# Nanobody design against a bacterial response regulatory domain

The target is a bacterial response regulatory domain-containing protein: MDGKHVVLVGHCGPDSFILTHAVRSAVPDAHVSLNTDEKQLWQSPADLLLVNRVLDGWYEDDSGLRLIREARKRGVPAMLISNFPEAQTEAEQAGASPGFGKSEVRSDKARRAIRSALGLEESGDADA

The starting binder is a nanobody, numbered sequentially along its chain: QVQLQESGGGSVQPGGSLTLSCAASGYTFSDLSFGWFRQAPGKENEGVAAIWSSGGRTTYADSVKGRFTISRDNAKDTVYLRMNSLKPEDTAIYYCASARIDSVTGGVSLYWGQGTQVTVSS

Computed backbone of the complex, before any changes:
């Protein structure tokens, strides 16, 4: 069984490194890739997009929320990575799965959010 | 295959300093990004610092900003973590990690060292 494909959208290199670790801690066999170019974002299937609120890379604009709305239109699961609660609320209203902030990347909240967005909720896994 | 070897761990009193080293081999060093992670007893593994392959862009955990410095020496294929003003809560196993990003697919591969113990106690 091939693992899930998680795409890190618009993150700087050091943050992408830390986020890759978080994704693989949550889903050990996940395939993680970094996207920095909007033209290439939609060319490959993804099971989940982790979208930075302020995009770093070659995008139409720097808005992660715009890409959340685009992911919804395309039926691609996505969440926003932001410490701003209002931004997270706006992303969820646009159809995103609940996201987390960079300050929470090590948390059980982040792990559960990633697994839930991928449809990997498991009974009895409350402590991890 | 990227291979990483940490060194420089040890015991130090609060307020002291240590420098960790991570020697890398098995791939073009200048194309790799590196990070230091740590795991304290009973805690989750946390990212401490990272340094990007191009331009030397860095990031730090809030708990270590101003005290820790990540750097790289491309001539020696080595990454460093200089740790100053050490506190008991810095006690952990410190791991060097590297990221290789495939230029065609964007795929991220992570490689890990074996870890080196840092103990801060009076």
């Amino acid at each position: 069984m091939d693992g899930k494909h998680v795409v890190l959208v618009g993150h700087c290199g050091p943050d992408s490194f830390i986020l890759t670790h978080a994704v693989r801690s949550a889903v050990p066999d996940a395939h993680v890739s970094l996207n920095t170019d909007e033209k290439q974002l939609w060319q490959s299937p993804a099971d989940l997009l982790l979208v930075n609120r302020v995009l770093d890379g070659w995008y139409e604009d720097d808005s992660g929320l715009r890409l959340i709305r685009e992911a919804r239109k395309r039926g691609v699961p996505a969440m926003l990575i932001s410490n701003f609660p209002e931004a997270q609320t706006e992303a969820e209203q646009a159809g995103a799965s609940p996201g987390f902030g960079k300050s929470e990347v090590r948390s059980d909240k982040a792990r559960r959010a990633i697994r839930s967005a991928l449809g990997l909720e498991e009974s009895g896994d409350a402590d991890a | 295959q990227v291979q990483l070897q940490e060194s420089g761990g040890g015991s130090v009193q609060p307020g002291g300093s240590l420098t960790l080293s991570c020697a890398a081999s098995g791939y073009t060093f200048s194309d790799l990004s590196f990070g230091w992670f740590r795991q304290a007893p009973g805690k989750e593994n946390e990212g401490v610092a990272a340094i990007w392959s191009s331009g030397g862009r860095t990031t730090y955990a809030d708990s270590v900003k101003g005290r820790f410095t990540i750097s790289r020496d491309n001539a020696k294929d080595t990454v460093y973590l200089r740790m100053n003003s050490l506190k008991p809560e810095d006690t952990a196993i410190y791991y060097c990690a590297s990221a290789r990003i495939d230029s065609v697919t964007g795929g991220v591969s992570l490689y890990w060292g074996q870890g080196t113990q840092v103990t801060v106690s009076s």

Every structure and binding effect described here is computed, not measured.

1. The first mutant is A50V+V108I. Binder Ala50, in CDR2, rests on target Pro14, while Val108, in CDR3, lies against target Thr20, Val32 and Ser33. In silico, the pair should raise affinity, and it becomes the incumbent, the design on which further changes are made. Val50 reaches target Phe17 and Ile18 as well as Pro14, and Ile108 stops packing on target Val32 but keeps its backbone hydrogen bond there. Fuller hydrophobic contact at position 50 may explain the gain, although the pose also shifts and neither change is tested alone.

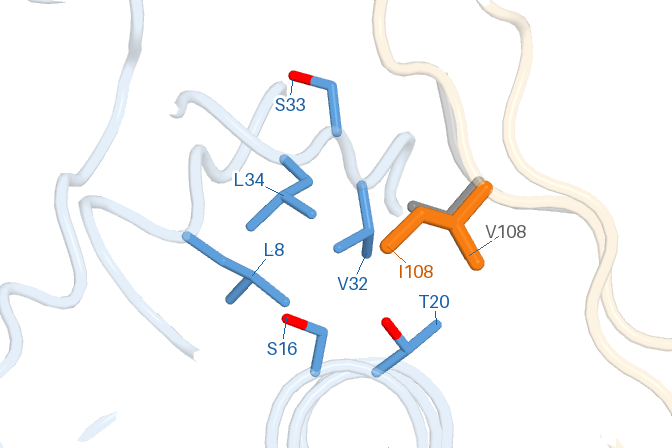
V108I near target Thr20, Val32 and Ser33, with the old side chain gray, the new one orange and target residues blue. These views use one predicted model apiece and draw its polar contacts as dashes; some don't hold up in repeat predictions, and the text doesn't count them.

2. I101H+L110Y alters CDR3, where Ile101 grazes target Leu34 and Leu110 sits against target Phe17, Thr20 and His21. Carrying both changes, the binder is expected to attach far less firmly than the incumbent. No reliable pose emerges, so the new contacts are unknown. A tyrosine ring may fit poorly in the leucine's space, but the histidine could also contribute.

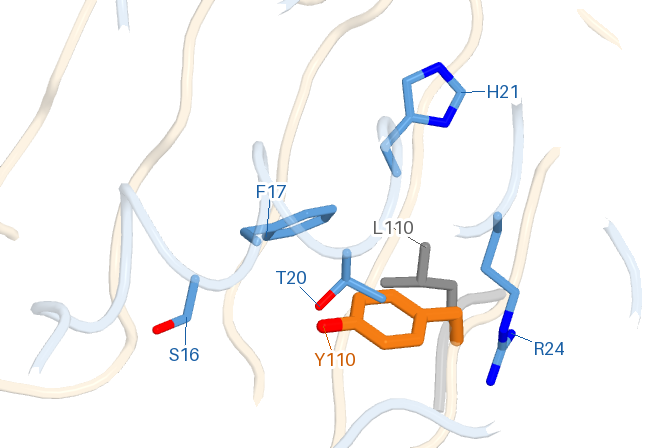
L110Y laid onto the earlier pose, beside target Phe17, Thr20 and His21.

3. G106D+L110V replaces the same leucine and CDR3 Gly106, whose backbone hydrogen-bonds to that of target Leu34. Per the model, this probably lowers affinity sharply. There is no trustworthy complex to inspect. Valine may be too short to cover the leucine's patch, and aspartate may be unwelcome beside the target's strand.

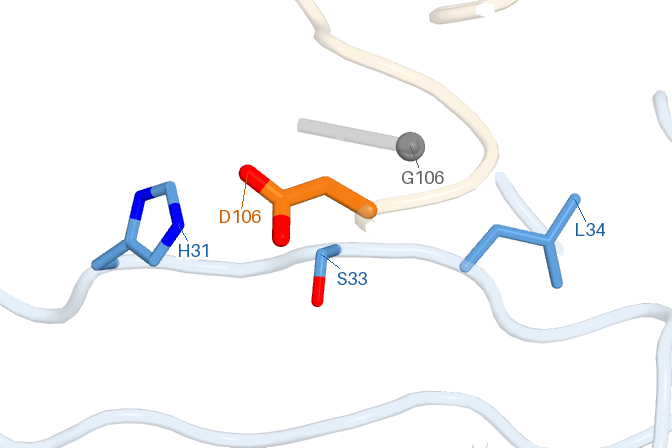
G106D beside target His31, Ser33 and Leu34.

4. S33K+G35E moves to CDR1, where binder Ser33 packs against target Phe17 and Gly35 just brushes it. In the prediction, this mutant looks like a large step backward. It cannot be placed with confidence, plausibly because long, charged side chains would have to shed water to lie against a nonpolar ring.

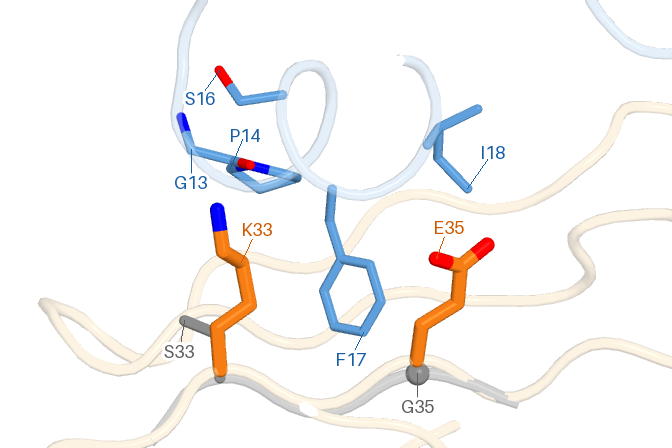
S33K+G35E laid onto the earlier pose, near target Pro14, Phe17 and Ile18.

5. S33V+W52F changes that serine along with CDR2 Trp52, which covers target Gly13 and Pro14. The result is predicted to be a weaker binder than the incumbent. Both new residues keep those partners, but binder Val50 loses target Phe17, and framework Asn45 loses a hydrogen bond to target His21. The pair may reseat the binder, so that the cost appears at other positions.

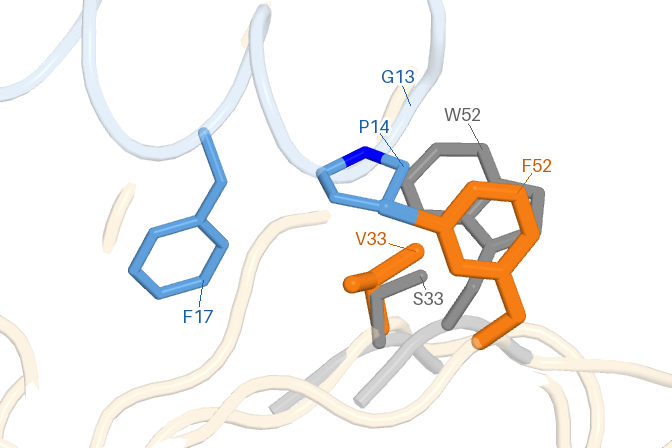
S33V+W52F with target Gly13, Pro14 and Phe17.

6. G35R+R57L replaces binder Gly35, at the edge of target Phe17, and CDR2 Arg57, which leans on target Pro14. The variant shows much poorer computed binding. It has no dependable pose. One reading is that position 35 lacks room for arginine, though the effect of R57L cannot be separated out.

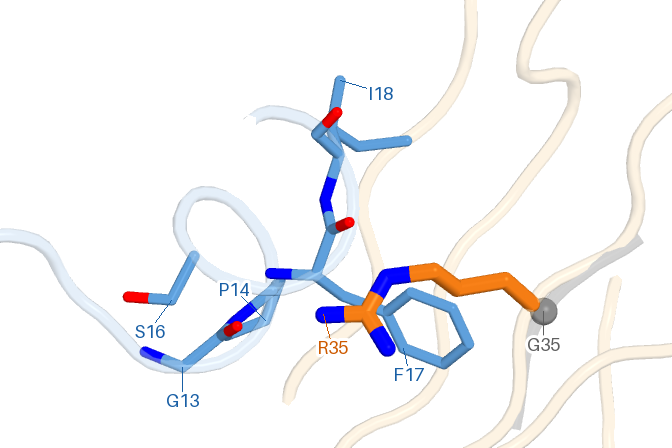
G35R laid onto the earlier pose, near target Pro14, Phe17 and Ile18.

7. G106N+L110F returns to binder Gly106, paired with target Leu34, and Leu110, on target Phe17, Thr20 and His21. In silico, these changes should greatly lower affinity. The model settles on no convincing arrangement. Three double mutants that replace Leu110 have now fared alike, which suggests that its shape matters, although each carries a second change.

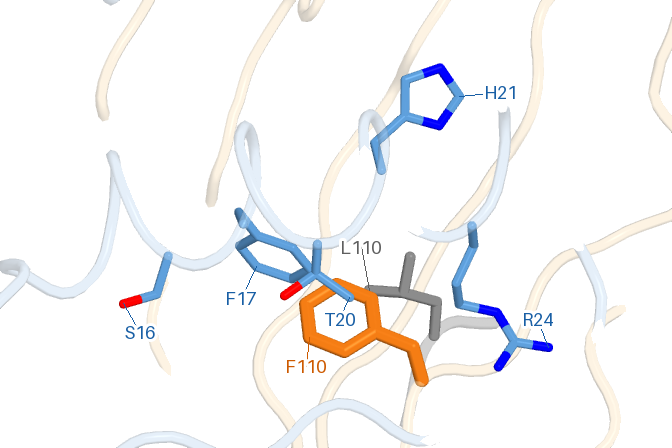
L110F beside target Phe17, Thr20 and His21.

8. G106R changes only the binder glycine that bonds to the backbone of target Leu34. With it, the binder is predicted to attach more firmly, and this mutant becomes the incumbent. Arg106 keeps the original hydrogen bond and adds another to the same target backbone, while binder Arg57 gains a salt bridge with target Asp56. These polar contacts probably account for the gain, and the backbone pairing evidently does not require glycine.

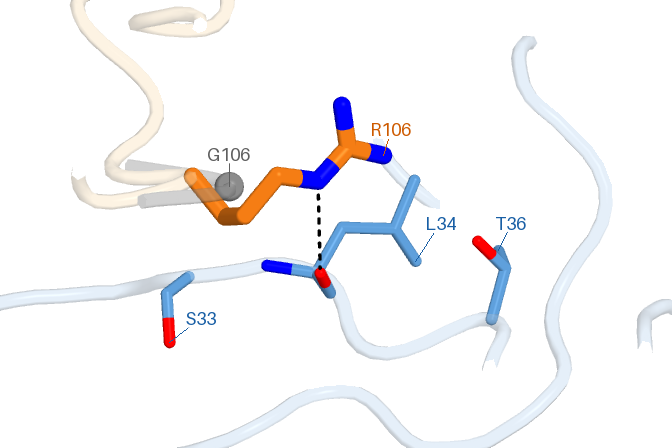
G106R with target Ser33, Leu34 and Thr36.

9. G35W+S98E replaces CDR1 Gly35 and CDR3 Ser98, both in only glancing contact with target Phe17. Per the model, affinity probably falls steeply. No credible pose is found. Tryptophan may crowd the target's ring, and glutamate brings charge close to it, so a light contact need not signal spare room.

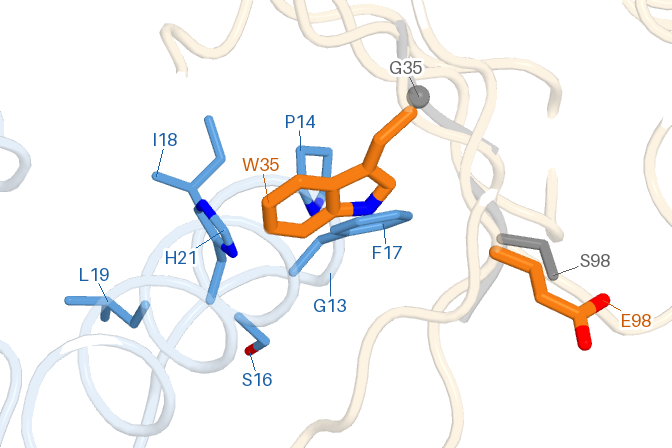
G35W+S98E laid onto the earlier pose, around target Phe17, Ile18 and His21.

10. L110D alone replaces the binder leucine that covers target Phe17, Thr20 and His21. As modelled, the mutant looks like a step backward. Asp110 forms a salt bridge with target Arg24 but gives up the leucine's packing. Binder Trp52 also loses contact with target Phe17, and Arg57 its bridge to target Asp56. The new charge pair apparently cannot repay these losses.

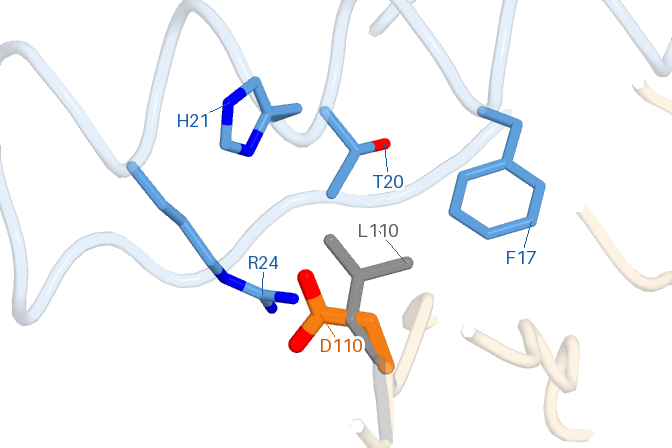
L110D among target Phe17, Thr20, His21 and Arg24.

11. R106V+I108E alters binder Arg106, bonded to target Leu34, and Ile108, which touches target Thr20 and Ser33 and bonds through its backbone to target Arg24 and Val32. This mutant is predicted to be a far weaker binder than the incumbent. Its placement is too uncertain to read contacts from. Valine cannot make side-chain hydrogen bonds, and glutamate puts charge where a nonpolar group packed, so either could unsettle this stretch of CDR3.

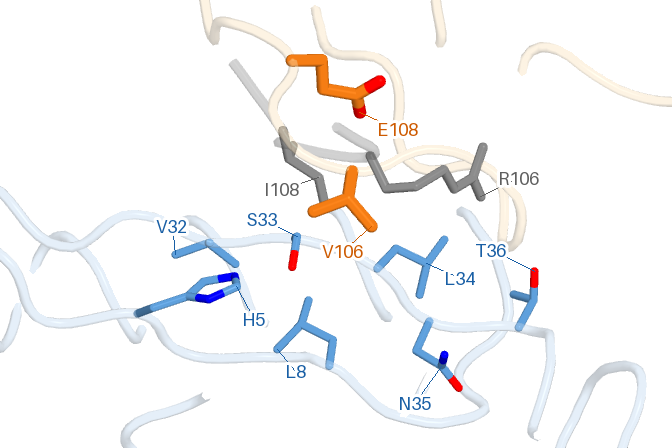
R106V+I108E laid onto the earlier pose, along target Val32, Ser33 and Leu34.

12. T59F replaces a CDR2 threonine that rests against target Pro14. The variant shows better predicted binding and takes over as the incumbent. Phe59 contacts target Ile18 instead, and its larger, nonpolar ring probably suits this hydrophobic helix face better than threonine does.

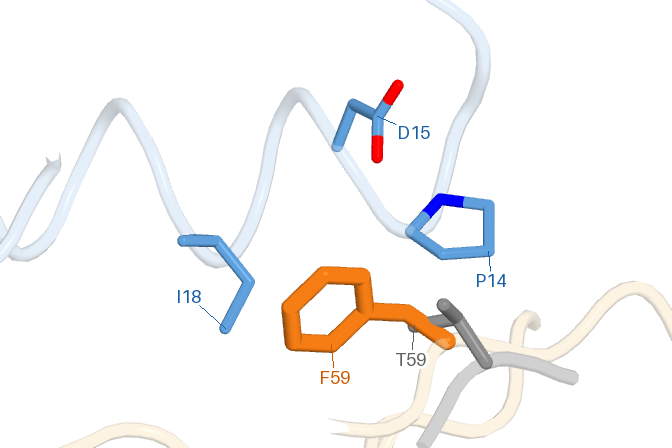
T59F near target Pro14, Asp15 and Ile18.

13. S33K, now on its own, replaces the binder serine lying against target Phe17. In silico, it should reduce affinity drastically. No reliable complex results. Lysine here is thus damaging even without the G35E of mutant 4, perhaps because its charge is poorly accommodated beside the aromatic ring.

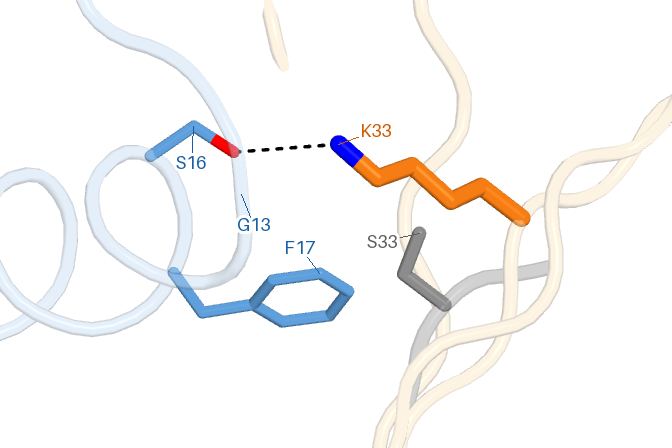
S33K with target Gly13, Ser16 and Phe17.

14. S33H+R57G changes the same serine and binder Arg57, which now touches target Cys12 and Pro14 and bridges to target Asp56. Carrying both, the binder is expected to hold on more firmly, making this the incumbent. His33 keeps contact with target Phe17, while Gly57 only skims target Pro14, so the salt bridge appears dispensable. A largely neutral histidine ring may suit that phenylalanine, but the contacts do not clearly explain the gain, and neither change is isolated.

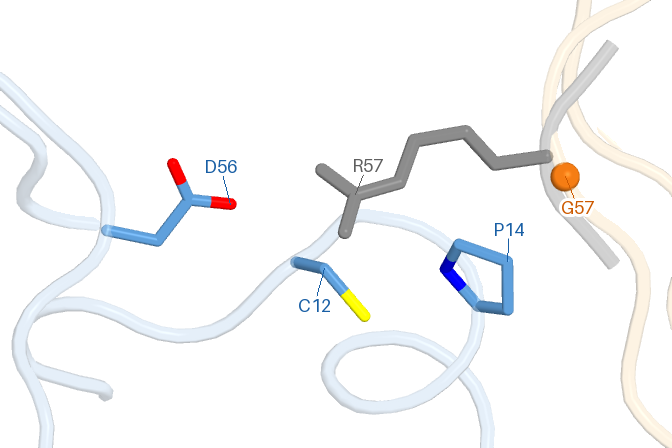
R57G with target Cys12, Pro14 and Asp56.

15. A99L enlarges a CDR3 alanine that sits against target Phe17. Per the model, it probably leaves affinity about the same, and the incumbent stays. Leu99 touches the same ring and finds no new partner, so the added bulk seems merely tolerated.

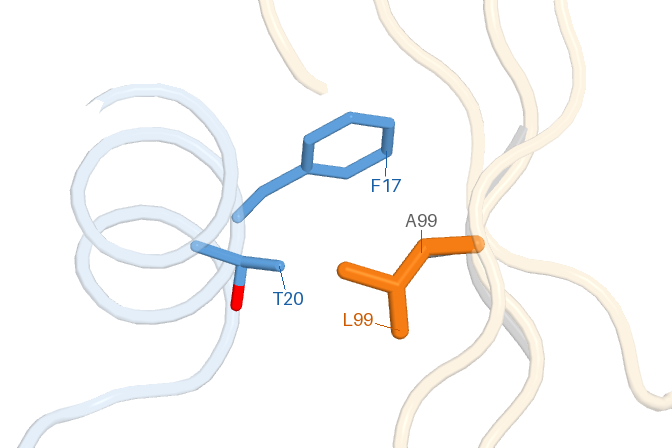
A99L beside target Phe17 and Thr20.

The best design is mutant 14, which carries S33H+A50V+R57G+T59F+G106R+V108I. It has a confidently modelled interface and is predicted to bind far better than the starting nanobody.

Its sequence is: QVQLQESGGGSVQPGGSLTLSCAASGYTFSDLHFGWFRQAPGKENEGVAVIWSSGGGTFYADSVKGRFTISRDNAKDTVYLRMNSLKPEDTAIYYCASARIDSVTRGISLYWGQGTQVTVSS

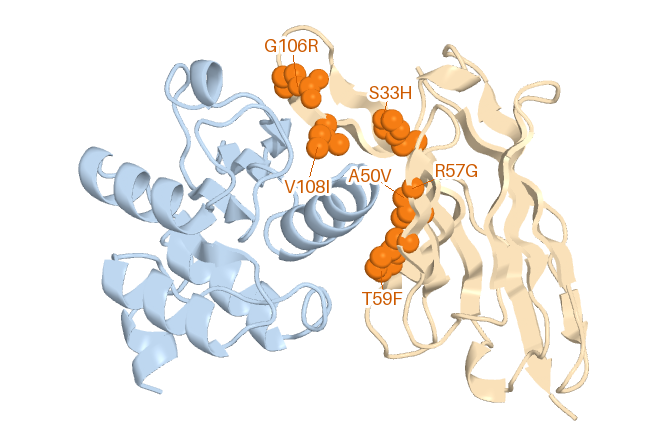
The final complex, with the target pale blue, the binder pale orange and side chains that differ from the start as orange spheres.

The predictions favor a mostly nonpolar cradle for the target helix bearing Pro14, Phe17, Ile18, Thr20 and His21. On the binder, that means aliphatic side chains at 50 and 110, rings at 37, 52, 59 and 112, and histidine or serine at 33, with alanine sufficing at 97 and 99. They also favor CDR3 backbone pairing with target Val32 and Leu34, supported by arginine at binder position 106 and a branched hydrophobic residue at 108.

The clearest changes to avoid, by the same predictions, are lysine at binder position 33 and aspartate at 110. With less certainty, since the evidence comes from paired changes, they also argue for keeping binder Gly35 and Trp52, leaving Leu110 its exact shape, and keeping acidic side chains away from positions 98, 106 and 108.